User: What is the target, and where does the binder sit?

Target sequence: MDYATAGHRPAKVLIDECLSPTLALLARRRGLSASTHVRWIGLGGEGDWRVVGYAIEQGFALVTNNRTDFTRLLAHEPNHPGLICINVAHGRNSLHVQQKLFAHALNEIGTERLPGTIVDVTLDTDGTVRITGSASHRMTQGRACGNTAGN

Starting binder: PERAELLGAEIADDDSLVLTFRFEGIEQEVIVPEDEGSDDMTYTVELTAADGSTRTLTFPDVRVPPESVTTLDINN

Predicted structure:
Amino acid sequence: MDYATAGHRPAKVLIDECLSPTLALLARRRGLSASTHVRWIGLGGEGDWRVVGYAIEQGFALVTNNRTDFTRLLAHEPNHPGLICINVAHGRNSLHVQQKLFAHALNEIGTERLPGTIVDVTLDTDGTVRITGSASHRMTQGRACGNTAGN
Amino acid sequence: PERAELLGAEIADDDSLVLTFRFEGIEQEVIVPEDEGSDDMTYTVELTAADGSTRTLTFPDVRVPPESVTTLDINN
């Protein structure tokens, strides 16, 4: 049974203020039922350090489009619950693109734990979704997702 | 200006975003159209008026989901 013992470890995610709150709804739809958005828990407008501290304390993986700031804040936190970065080229950052990229990330890493890992989800200029991982406990998933939304 | 109330939001089984509005006393569910390729972080939807005509409403995604009923101006 591929689910009963290994797969009941869904991360819960905390969506950063600069991303759509609908990503938290999507995470919940995908079984990450405790997922939320910073605005929903009273952290809207707070500094990134406060958001990171809360996520570590409460066991949230973070989802952001600000890789640089969040990676810097997590540099001294080897036990952080994980970071998912949504990287979208300028002019392509529609709400549906955010949802598409996040859904791909959840599909690719939903059965693996994220602690200490930074996962980058990138929409390439040709429409390909690419997911790569990095960290001290590296779980590299550097593959292009060439399937289009043609289904 | 004409106004609508955003009452709620949910993700449907097919991952589409469904918003519930009240406009001119009529509650209606609207499926947010897929991908328009914009950085403006807004939703654009069409609402049906009481006379059967359509109105276009554009609003920022920070209003979804509402903490309380949110009033939006149609020509905003």

Model: The target is a bacterial DUF5615 domain-containing protein. Its site is mostly helical, mixing leucines with arginines. The structures and binding outcomes here are computed predictions, with no affinity measurements behind them.

The 76-residue minibinder rests I11 against target L25 and R29, and L17 against T22. Binder D13 and D15 form salt bridges with R29 and R30, while binder M41, Y43 and D61 gather around target L95.

User: What happens with I11M, A12G, D39I and M41V together?

Model: Predicted binding is much weaker. Originally, binder D39 hydrogen-bonds to the target backbone at G91, R92 and N93, which an isoleucine side chain cannot do. Valine also shortens the side chain reaching target L95 and Q98. Either could matter, but the mutant has no reliable placement to inspect.

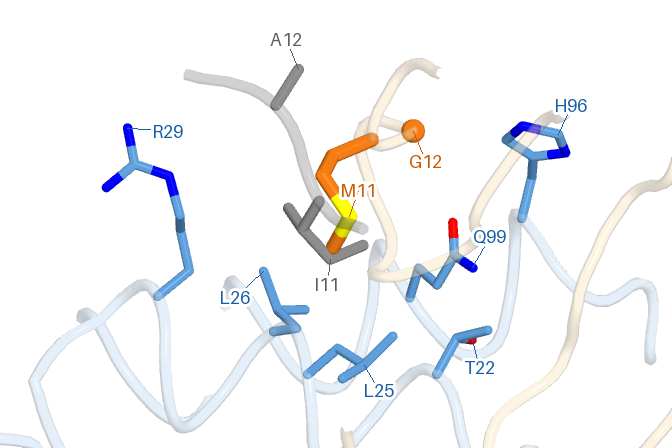
I11M and A12G overlaid on the earlier pose near target L25 and R29, with old side chains gray, new ones orange and target residues blue. Dashes in these pictures mark polar contacts in a single prediction; the description keeps to bonds found in a majority of the models.

User: And V64I?

Model: The prediction is essentially unchanged. Valine grazes target P21 and T22, whereas isoleucine makes a backbone hydrogen bond to target W40, with no evident benefit. The start remains the running best.

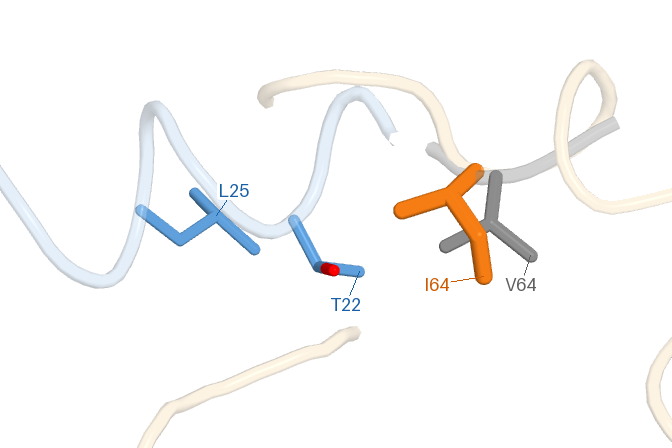
V64I beside target T22 and L25.

User: What about S68E?

Model: It comes out level in the prediction and is not kept. Neither side chain steadily touches the target from this loop, so the added charge probably finds no partner.

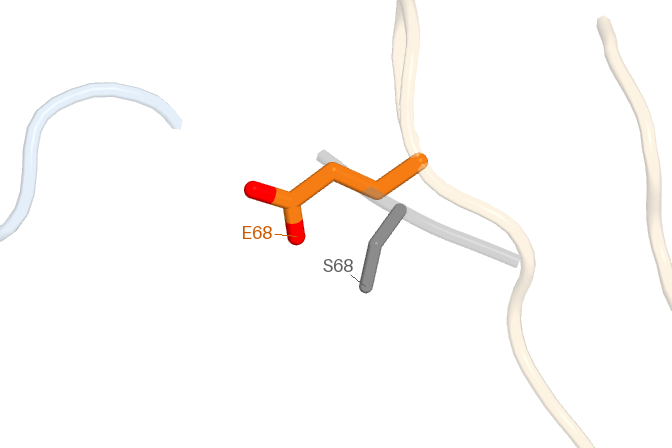
S68E, with the old binder overlaid on the new pose and no target residue nearby.

User: How does D61E fare?

Model: This substitution is predicted to diminish binding sharply. The binder's loop aspartate hydrogen-bonds to target S20 and lies against L95; with glutamate, no dependable complex emerges. Since the charge is preserved, the extra methylene may spoil a close fit.

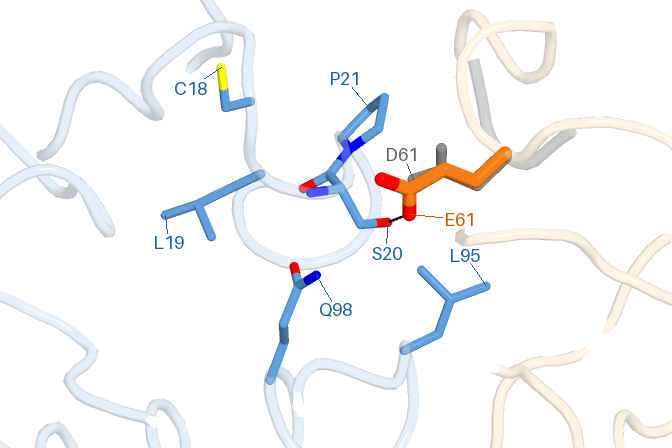
D61E near target S20, P21 and L95.

User: What does D35W do?

Model: It comes out far behind in the prediction. Binder D35 only brushes target S94 and H96, and the mutant's placement is uncertain, so the contacts do not explain the loss.

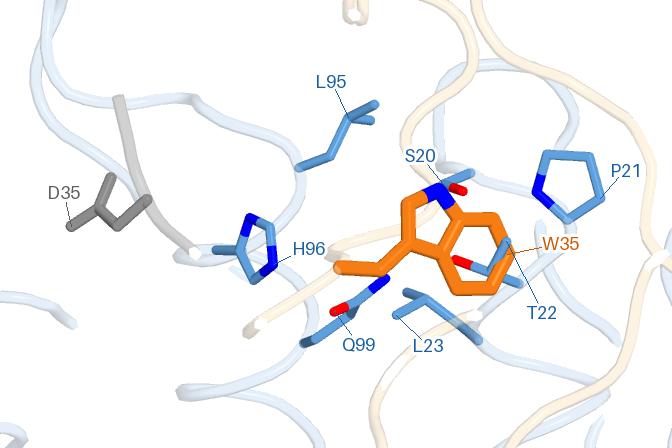
D35W overlaid on the earlier pose near target L95 and H96.

User: And D15A, P33E, E34D and D39S?

Model: Binding is far weaker in the prediction, with no settled pose. Alanine cannot keep the salt bridge to target R30, and serine may be too short to replace D39 against the target backbone. The individual effects cannot be separated.

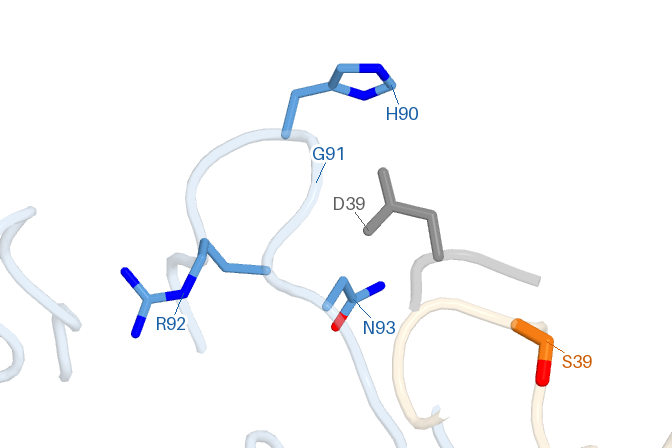
D39S overlaid on the earlier pose beside target G91, R92 and N93.

User: What of E10W, D13Y, G37F and D39Q?

Model: Together they are predicted to diminish binding greatly. The binder gives up the charges facing target R29 and the G91–N93 backbone, and adds large rings where contact is marginal. Any of these might explain why it cannot be placed reliably.

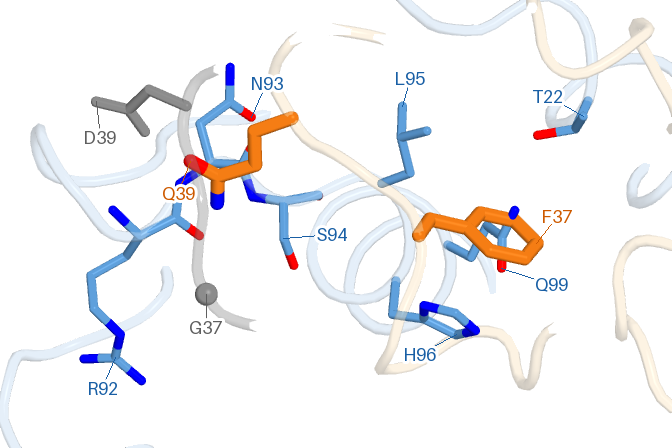
D39Q and G37F overlaid on the earlier pose near target R92, N93 and S94.

User: How about A12E, T42Y, Y43L and D61L?

Model: This mutant falls far behind in the prediction and has no trustworthy pose. Two binder residues touching target L95 change, and leucine at 61 cannot hydrogen-bond to S20. That fits a need for aspartate there, without isolating it.

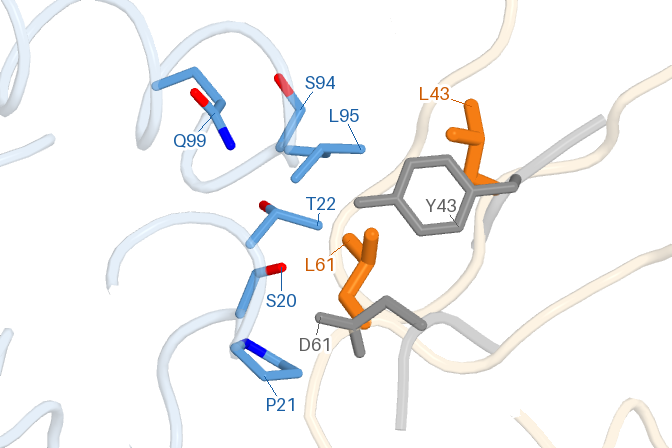
D61L and Y43L near target S20, T22 and L95.

User: And D39Y alone?

Model: Predicted binding is much weaker, so the start is still the running best. No convincing arrangement replaces the hydrogen bonds to target G91–N93. A compact carboxylate probably suits that backbone, consistent with the losses in mutants carrying isoleucine, serine or glutamine here.

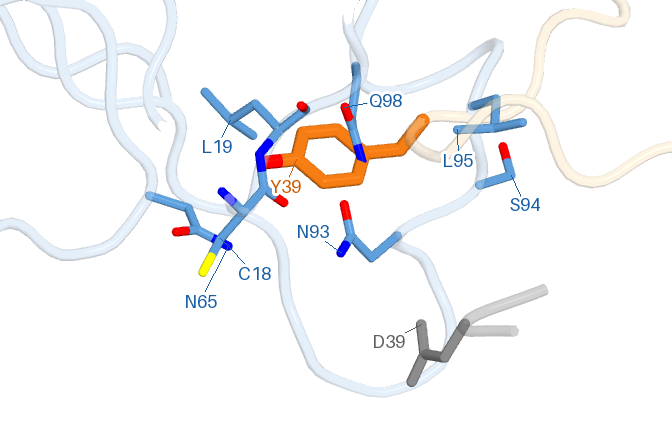
D39Y overlaid on the earlier pose near target N93, S94 and L95.

User: What happens with P65R?

Model: It is predicted to boost binding greatly and becomes the running best. Proline hardly reaches target W40, whereas arginine lies against it and hydrogen-bonds to the backbone of target R39. A long, cationic side chain plausibly suits an aromatic ring beside a backbone carbonyl. Binder D15 also gains a backbone hydrogen bond to target Q99.

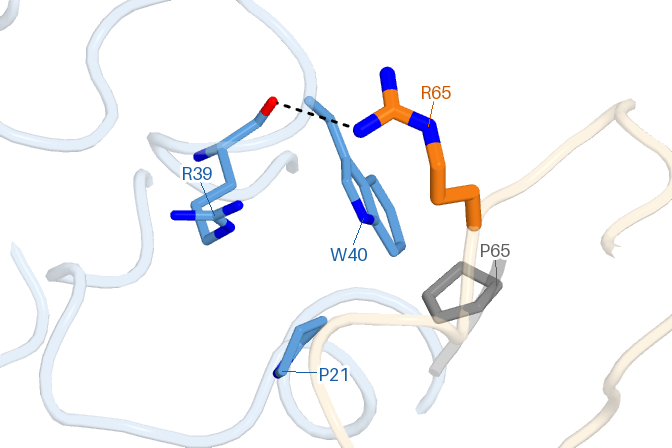
P65R beside target P21, R39 and W40.

User: On that background, what do I11E, L17I, G37I and D61F do?

Model: They come out far behind in the prediction, leaving the pose unresolved. Glutamate puts charge where binder I11 meets target L25 and L26, and phenylalanine cannot hydrogen-bond to S20. Both are plausible costs.

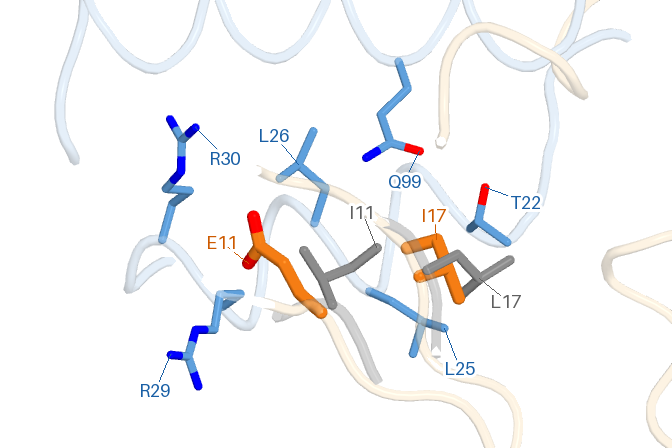
I11E and L17I overlaid on the earlier pose near target T22, L25 and L26.

User: And I11M, V62R, V64I and V69T?

Model: This mutant comes out ahead in the prediction, and all four substitutions join P65R in the running best. On the first strand, methionine keeps contact with target L25, L26 and R29 and adds T22, perhaps through its flexible reach. Binder R62 rests against target R39 despite their like charges, I64 retains a backbone hydrogen bond to W40, and T69 makes no steady contact.

Elsewhere, binder Y43 switches its hydrogen bond from target T22 to Q99, D15 loses its bond to Q99, and E34 stops packing against H96. No single substitution can take the credit.

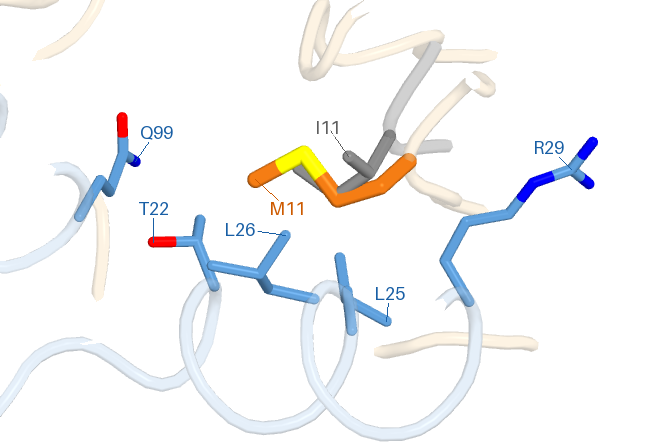
I11M among target T22, L25, L26 and R29.

User: What about M41Y?

Model: Predicted binding holds steady, so methionine stays. This loop position keeps its contact with target L95 and trades S20 for S94. Binder E34 gains a salt bridge to target K100 and binder P66 meets R28, without a clear net gain.

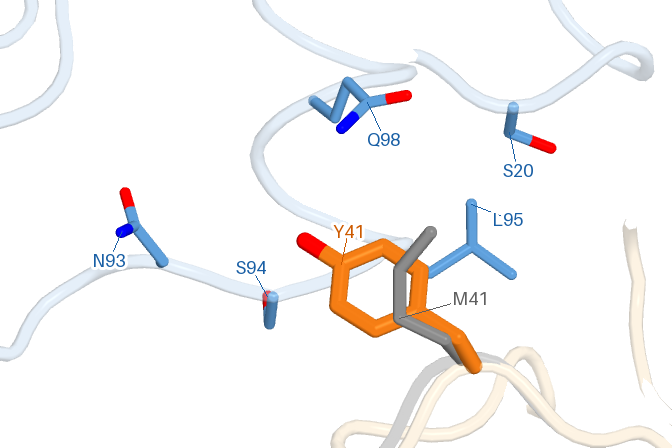
M41Y near target S20, S94 and L95.

User: How do D15I, M41A, I64V and P66V fare?

Model: They are predicted to diminish binding severely, and the binder's position becomes uncertain. Isoleucine cannot pair with target R30, alanine offers L95 little surface, and the proline against W40 is replaced. These losses may add up.

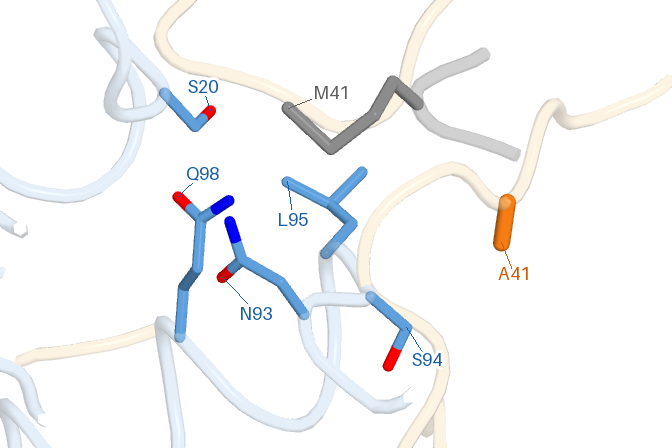
M41A overlaid on the earlier pose near target S20 and L95.

User: And M41F?

Model: The prediction shows little difference, and the running best stands. Phenylalanine touches target S94, L95 and Q98, where methionine touches S20 and L95. Binder E34 pairs with target K100, while binder L17 leaves T22. As with tyrosine, a large side chain covering L95 seems sufficient.

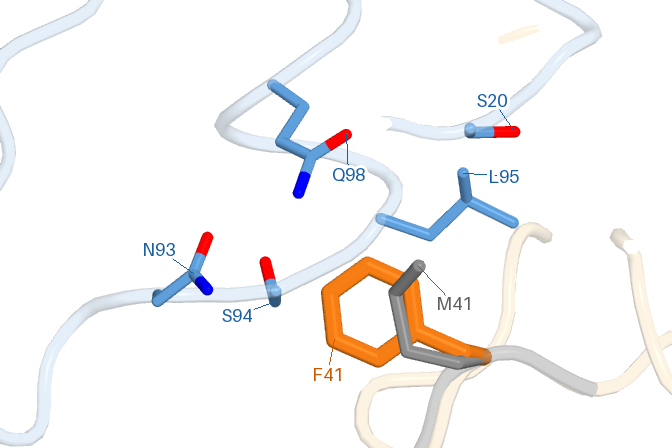
M41F near target S94, L95 and Q98.

User: What do M11L, S38L, R62Y and R65L give?

Model: Much weaker predicted binding. Binder L65 only skims target W40 and lacks arginine's bond to the R39 backbone. Binder L11 loses target T22, and Y43 loses its bond to Q99. Binder Y62 still meets R39, L38 meets S94, and binder A12, D13 and D15 gain polar contacts with R29, apparently without compensating. Given the P65R result, losing that arginine is a likely contributor.

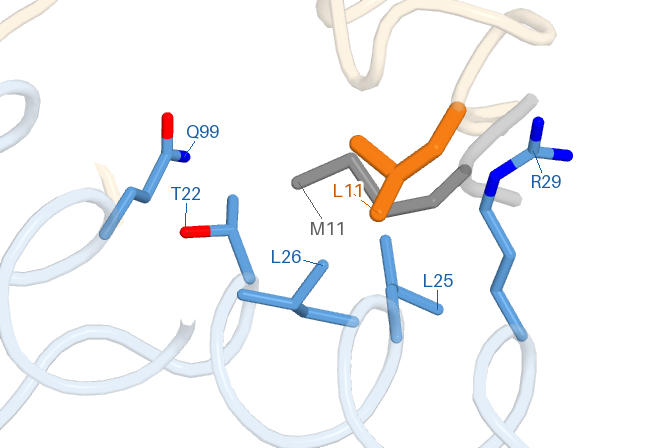
M11L near target T22, L25, L26 and R29.

User: Which design is best overall?

Model: The one carrying I11M, V62R, V64I, P65R and V69T. It comes out far ahead of the start in the prediction, with a confidently modelled interface.

Final sequence: PERAELLGAEMADDDSLVLTFRFEGIEQEVIVPEDEGSDDMTYTVELTAADGSTRTLTFPDRRIRPESTTTLDINN

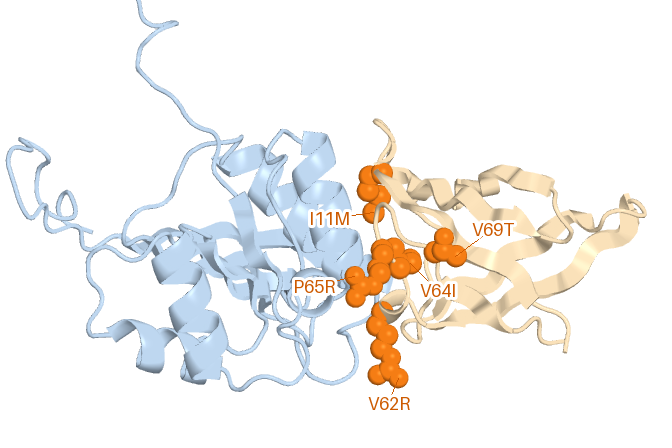
The final complex, with the target pale blue, the binder pale orange and side chains that differ from the start as orange spheres.

User: What does this target want from a binder?

Model: The predictions most clearly favor arginine at binder position 65, against target W40 and the R39 backbone, and aspartate at 61, bonded to S20. They suggest a hydrophobic side chain at 11 for target L25 and L26, and accept methionine or an aromatic ring at 41, which joins Y43 around L95. Aspartates at 13 and 15 complement target R29 and R30, though their support comes only from combined substitutions.

They also favor keeping binder D35 and D39, although neither is among the final design's main contacts. The changes to avoid, by these predictions, are bulky aromatics at those two positions, a longer side chain at 61, and replacing several of the binder's polar anchors at once.